# Side-chain swaps in a nanobody against a bacterial anti-sigma factor antagonist

The target is a bacterial anti-sigma factor antagonist. The site considered here is mostly helical, with leucine, methionine and phenylalanine side chains alongside basic and polar ones. All structures and binding outcomes below are computed predictions, and none comes from an experiment.

Target sequence: MELNTNLENDVLIIEIIGHLDTVTAPVYEKKMLELMADNQLFAADCSQLDYVSSSGLRVLLMTLKTITNKGGKFILYGLQEPVLEVFKICRFDNLFSIVADKEAALQQIND

Starting nanobody sequence: EVQLVESGGGVVQPGGSLRLSCVASRIDFEDSVLAWYRQTPGNQRDWLATIFDAARIAYADSVKGRFTVSRDNAKNTVYLQMNSLRPEDTALYYCRDQFDGYWGQGTLVTVSS

This is the structural model for those sequences.
Amino acid sequence: MELNTNLENDVLIIEIIGHLDTVTAPVYEKKMLELMADNQLFAADCSQLDYVSSSGLRVLLMTLKTITNKGGKFILYGLQEPVLEVFKICRFDNLFSIVADKEAALQQIND
Amino acid sequence: EVQLVESGGGVVQPGGSLRLSCVASRIDFEDSVLAWYRQTPGNQRDWLATIFDAARIAYADSVKGRFTVSRDNAKNTVYLQMNSLRPEDTALYYCRDQFDGYWGQGTLVTVSS
């Protein structure tokens, strides 16, 4: 799993690449805690996120909770169909802000 | 080891209200995701609502505006407030832990005049 960052207009773009599972979730979580110290607006590029386990869903929800409790925003975009189906089966798709692409994510953050 | 116990079911007239409770034990309740489902005989369990916290709640279209879910972390309890009840709401109501998939035993709601 790789996690790349790029700051665009006060929004931190987080590219999540590969698998988010029991093995990689702790690495993701540690990095996100560091990023949340200095940022409040996040857009997660999920276009290369190939797999999410239940452990992966848990750390994504904790990211959402922590960011929004501080008054920030956390938006997911580009979810691949197999991963989106996992969200729908677990009924998490309505708990997140999920949009099609980066432009939609940046627009929703500015609303 | 997770235990979910629903209560509050009963018989109510159409248009009436009922509040269901789900008490959870042996779970990290504050960080759990809990949901309500219902089932009529011969059918699959239908999803009704999911709650993570007060800011993160989702409802099925069929109950949106009539049902409200809430949670009390101090009591390890999730509530389902059901208003404007209709005969088609008659079902066995379950709560579920969405991460680990544990179900309660259910509580029966009957909407009949």

Numbering is sequential along each chain and follows no antibody scheme. Each mutant is made from, and compared with, the best design so far, called the parent sequence.

## E30D and Q98S

Binder Glu30, in CDR1, grazes target Lys65, while Gln98, in CDR3, hydrogen-bonds to the backbone of target Cys90 and rests on Phe92. The double mutant's predicted hold on the target is looser than that of the parent sequence. No reliable binding pose emerges. Serine may be too short to reach the Cys90 backbone, although the effects of the two swaps cannot be separated.

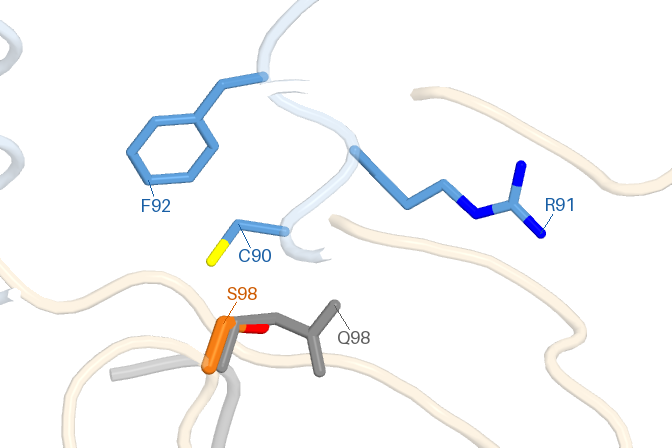
The Q98S swap near target Cys90, Arg91 and Phe92, with the old side chain in gray, the new one in orange and target residues in blue. Throughout, dashed lines are the polar contacts of just the one model drawn; the text counts only contacts that most of the models share.

## F99Y

Binder Phe99, in CDR3, lies against target Leu57, Arg58, Leu61 and Phe92, and tyrosine adds a hydroxyl to its ring. Modelling places this mutant below the parent sequence. Its pose is uncertain, perhaps because the hydroxyl brings extra length and polarity into a largely hydrophobic patch.

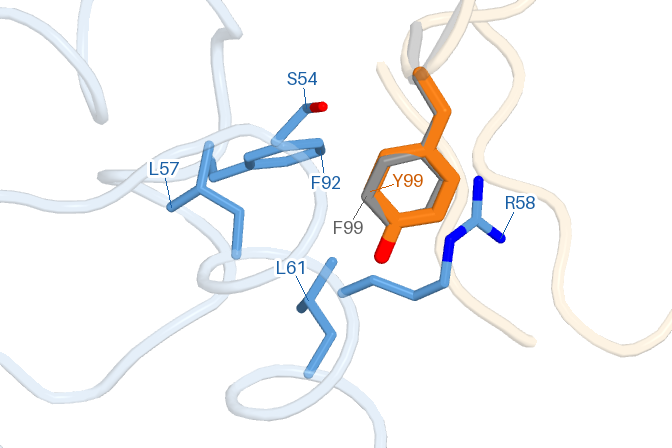
F99Y laid onto the earlier design's pose, with target Ser54, Leu57, Arg58, Leu61 and Phe92.

## F99E

Glutamate replaces the same binder ring, putting an acid near target Arg58 and the surrounding nonpolar residues. The predicted effect on binding is detrimental, and the nanobody cannot be placed with confidence. Any attraction to Arg58 probably fails to repay the cost of burying a charge.

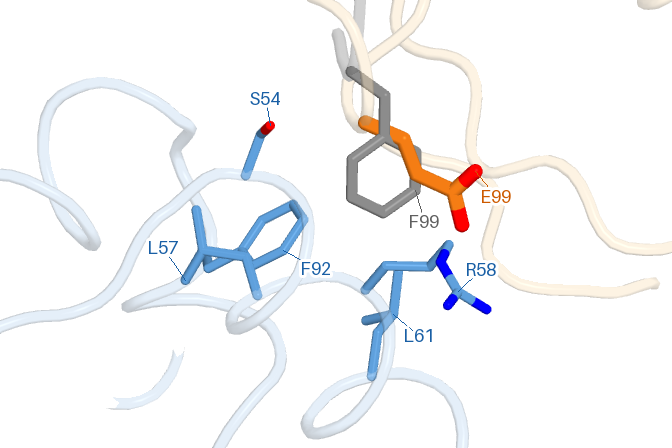
F99E beside target Ser54, Leu57, Arg58, Leu61 and Phe92.

## F52I and I57T

In the binder's CDR2, Phe52 leans on target Leu61 and Lys65, and Ile57 just brushes target Leu95. The mutant is expected to associate less readily than the parent sequence. It has no well-defined pose. Both swaps remove nonpolar surface, and either could be responsible.

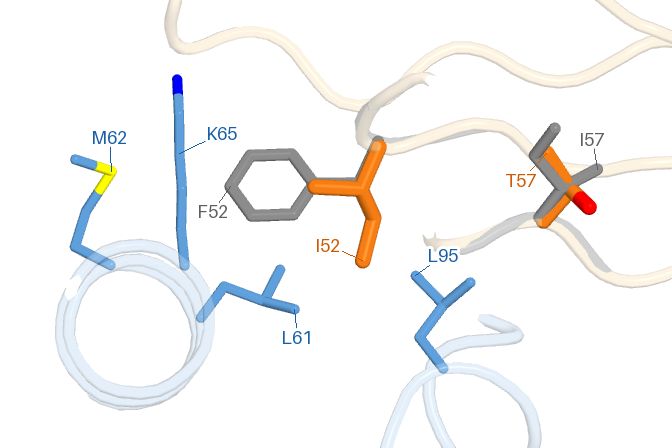
F52I and I57T laid onto the earlier design's pose, with target Leu61, Met62, Lys65 and Leu95.

## F99L

Leucine replaces binder Phe99 among target Leu57, Arg58, Leu61 and Phe92. Judged against the parent sequence, the modelled hold is far firmer, and F99L is carried forward.

Leu99 keeps all of those partners. In addition, binder Val33 reaches target Leu61, and binder Asp100 forms a salt bridge with target Arg58. A smaller side chain that is still hydrophobic plausibly lets its neighbours settle closer to the target.

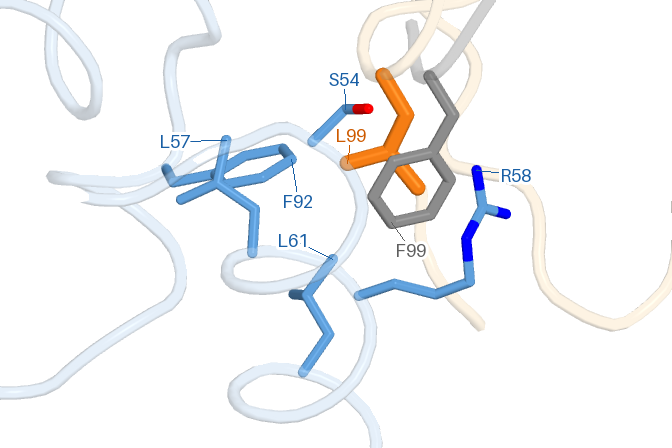
F99L among target Ser54, Leu57, Arg58, Leu61 and Phe92.

## Q98G

This swap deletes the side chain of binder Gln98, which hydrogen-bonds to the backbone of target Cys90. The prediction puts the mutant far below the parent sequence, with no dependable pose. Loss of the hydrogen bond would also fit the earlier serine mutant, and glycine may further loosen CDR3.

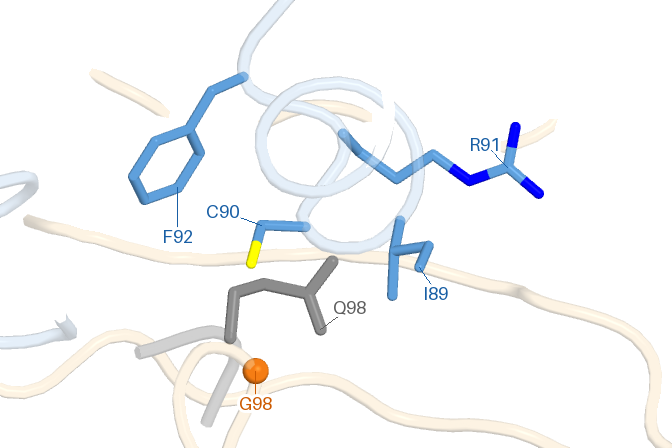
Q98G near target Ile89, Cys90, Arg91 and Phe92.

## A58G

Binder Ala58, in CDR2, sits against target Asn94, and glycine removes its methyl group. The computed effect on binding is strongly detrimental, and the pose becomes uncertain. The methyl may fill a snug space, or alanine may keep the local backbone better ordered.

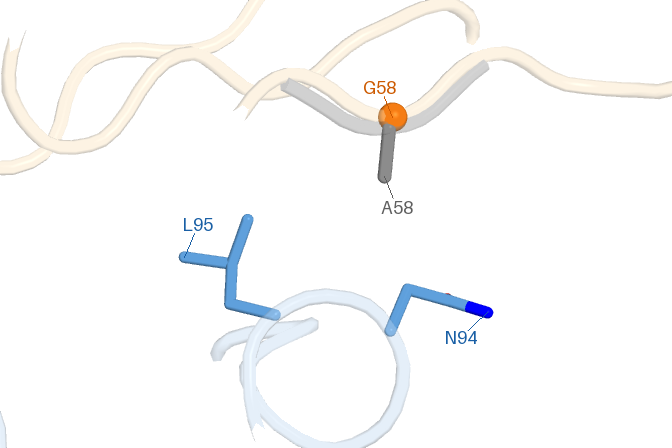
A58G laid onto the earlier design's pose, with target Asn94 and Leu95.

## F52L

Leucine takes the place of binder Phe52, which contacts target Leu61 and Lys65. This mutant is predicted to associate less readily than the parent sequence. Leu52 retains Leu61 but loses Lys65, suggesting that in this version of CDR2 the smaller side chain cannot span both.

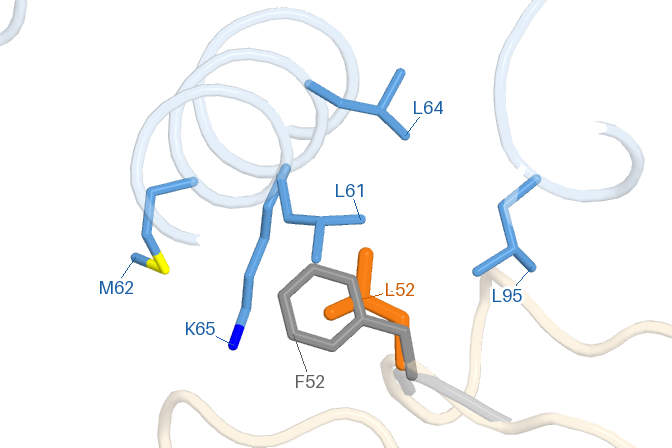
F52L with target Leu61, Met62, Leu64, Lys65 and Leu95.

## A55R

Arginine replaces binder Ala55, a CDR2 residue with no consistent target contact. The predicted hold is about as firm as before, so the parent sequence stays. Arg55 hydrogen-bonds to the backbone of target Thr68, a gain that may be offset by the cost of ordering a long, well-hydrated side chain.

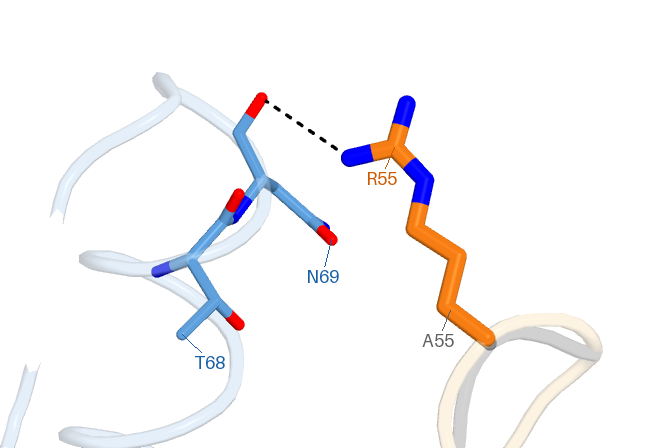
A55R beside target Thr68 and Asn69.

## I57K

Binder Ile57, in only marginal contact with target Leu95, becomes lysine. Modelling ranks the mutant far below the parent sequence. Lys57 finds no lasting partner on the target, and the contacts alone do not explain so large a drop. Isoleucine may help maintain the shape of CDR2.

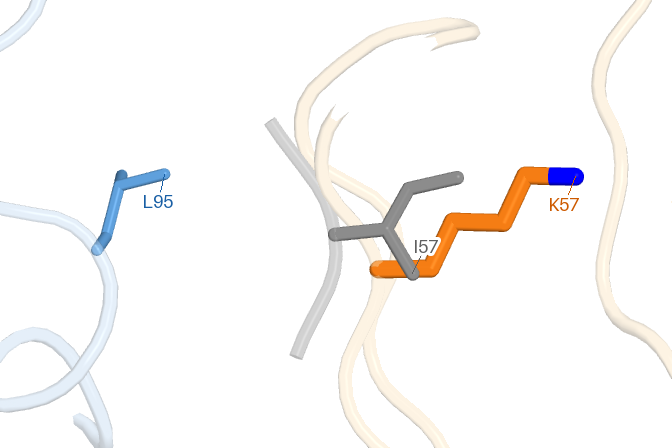
I57K near target Leu95.

## F52G

Glycine removes the whole side chain that binder Phe52 lays against target Leu61 and Lys65. The expected effect on binding is severely detrimental. No trustworthy pose remains, probably because the swap leaves a hydrophobic surface uncovered and makes the loop more flexible.

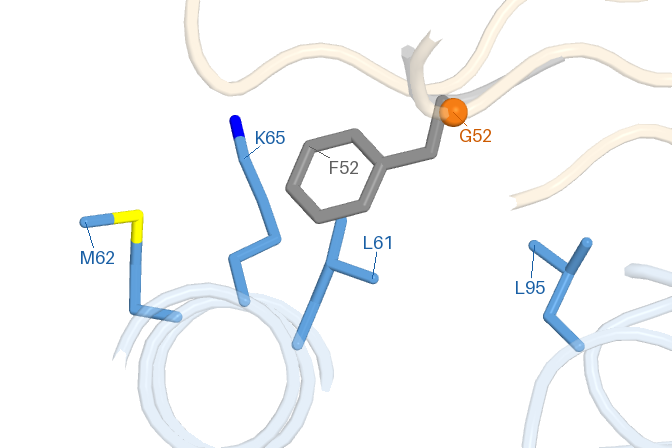
F52G with target Leu61, Met62, Lys65 and Leu95.

## A55R and R56N

Binder Ala55 has no regular partner, whereas its neighbour Arg56 lies along target Leu64 and Lys65 and hydrogen-bonds to Thr68 and Asn69. The double mutant is predicted to associate more readily than the parent sequence, and both swaps are kept.

Asn56 preserves the Leu64 contact and the Thr68 hydrogen bond, while Arg55 rests on Asn69. Target Lys65 gains a backbone hydrogen bond with binder Glu30 and a salt bridge with binder Asp31, and binder Trp47 meets target Asn94. Since A55R alone is neutral, the benefit appears to come from R56N or from the pairing. Moving a positive charge away from Lys65 may free that lysine to engage CDR1.

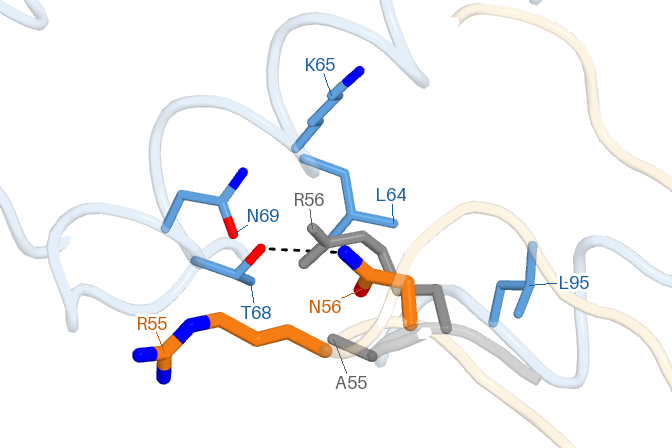
A55R and R56N beside target Leu64, Lys65, Thr68, Asn69 and Leu95.

## F52L alongside Arg55 and Asn56

Binder Phe52, still against target Leu61 and Lys65, is again swapped for leucine. The modelled hold is firmer than that of the parent sequence, and F52L is carried forward.

Leu52 now touches both target residues. Binder Arg55 gains a hydrogen bond to target Asn69, although binder Val33 loses target Leu61. The two F52L mutants differ only at positions 55 and 56, so those neighbours seem to decide whether leucine fits, possibly by repositioning target Lys65.

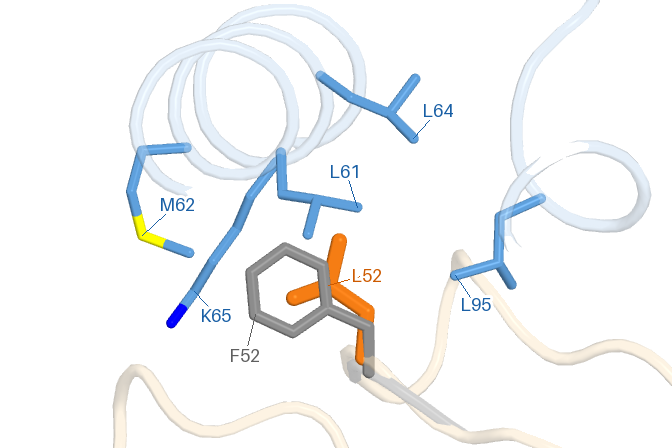
F52L among target Leu61, Met62, Leu64, Lys65 and Leu95.

## T50M

Binder Thr50, in CDR2, contacts target Leu95 and is swapped for methionine. The calculation places the mutant above the parent sequence, which it replaces.

Met50 keeps Leu95 and extends to target Arg91 and Phe92. Binder Val33 regains target Leu61, while binder Leu99 trades that residue for target Ser54. A long, flexible, nonpolar side chain likely covers this patch more fully than a short polar one.

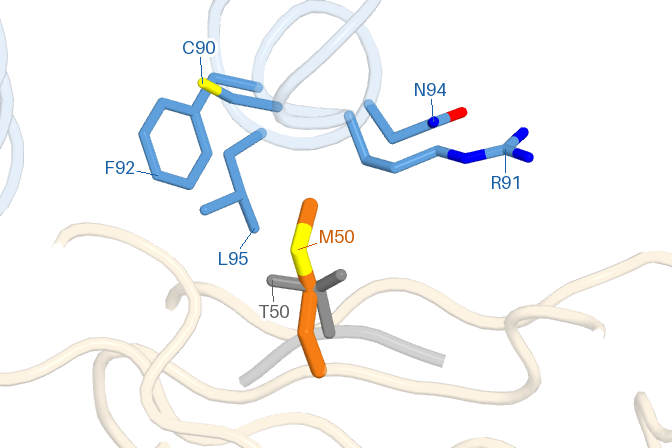
T50M with target Cys90, Arg91, Phe92, Asn94 and Leu95.

## A58K and L99F

Binder Ala58 abuts target Asn94, and binder Leu99 touches target Ser54, Leu57, Arg58 and Phe92. The predicted effect of swapping both is strongly detrimental.

Lys58 adds a contact with target Leu95 and Phe99 adds target Leu61, but binder Trp47 loses target Asn94. Touching more residues evidently need not mean a better fit. Reversing the favorable F99L swap probably contributes, and lysine may crowd its surroundings, though its share is not isolated.

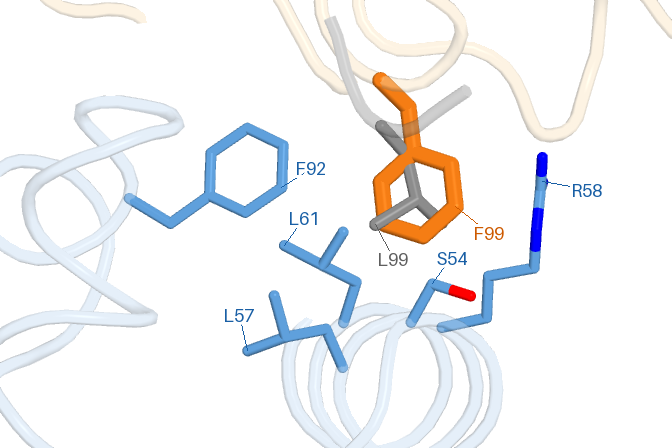
L99F among target Ser54, Leu57, Arg58, Leu61 and Phe92.

## D31H

Histidine replaces binder Asp31, a CDR1 residue that touches target Met62 and forms a salt bridge with Lys65. The mutant is expected to associate about as readily as the parent sequence and is not adopted.

His31 keeps Met62 and makes a backbone hydrogen bond with target Arg58, while binder Asp53 comes against target Lys65. These contacts may compensate for the lost salt bridge.

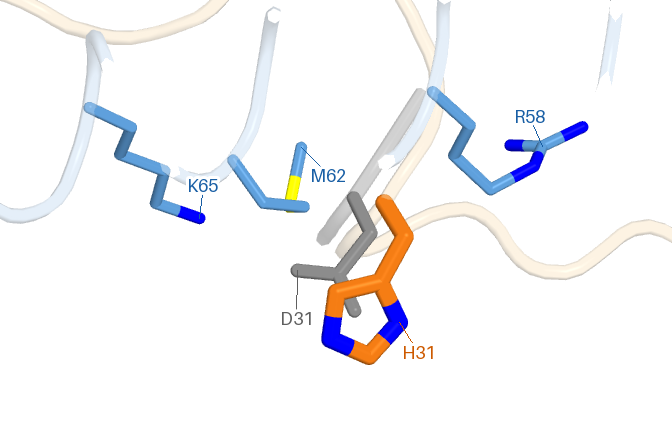
D31H near target Arg58, Met62 and Lys65.

## A58Y and D100S

Binder Ala58 rests on target Asn94, and binder Asp100, in CDR3, pairs with target Arg58. With both swapped, the predicted hold is far looser than that of the parent sequence.

The nanobody adopts a different pose, with Tyr58 on target Ile89 and Cys90 and Ser100 only skimming target Tyr51. The ring may be too bulky for alanine's place, the missing salt bridge may release CDR3, or both.

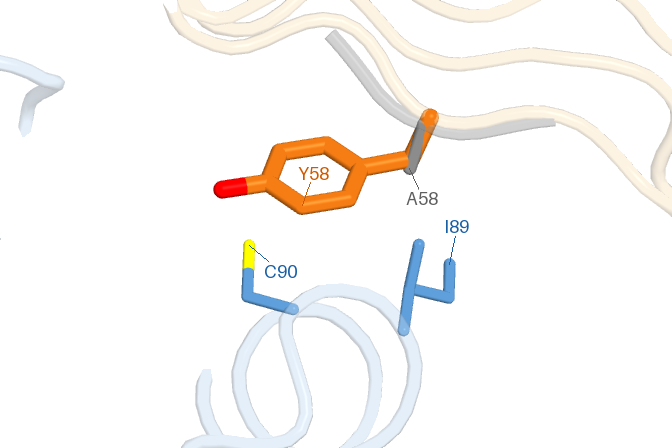
A58Y with the old binder laid onto the new pose, beside target Ile89 and Cys90.

## The resulting design

The best design carries T50M, F52L, A55R, R56N and F99L. It is predicted to bind far better than the starting nanobody, and its interface is modelled with confidence.

Final sequence: EVQLVESGGGVVQPGGSLRLSCVASRIDFEDSVLAWYRQTPGNQRDWLAMILDARNIAYADSVKGRFTVSRDNAKNTVYLQMNSLRPEDTALYYCRDQLDGYWGQGTLVTVSS

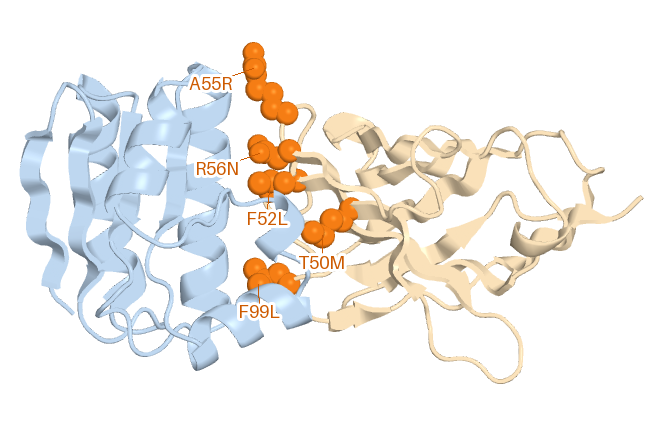
The whole final complex, with the target in pale blue, the binder in pale orange and side chains that differ from the start as orange spheres.

## What the target wants from a binder

The predictions favor a core of medium-sized nonpolar side chains. Binder Leu99 covers target Leu57 and Phe92, binder Met50 spans target Arg91, Phe92 and Leu95, and binder Leu52 meets target Leu61 and Lys65, with support from binder Val33 and Trp47. At position 99, leucine is preferred to phenylalanine, tyrosine or glutamate. At position 52, it surpasses phenylalanine only once Arg55 and Asn56 are present.

Around this core, the favored design uses polar side chains. Binder Gln98 reaches the backbone of target Cys90, binder Asn56 and Arg55 face target Thr68 and Asn69, and binder Asp100 and Asp31 pair with target Arg58 and Lys65, although position 31 also tolerates histidine.

The predictions argue against glycine at binder positions 52, 58 and 98, and against lysine in place of Ile57. They also favor keeping the small Ala58, though larger residues there are tested only together with other swaps.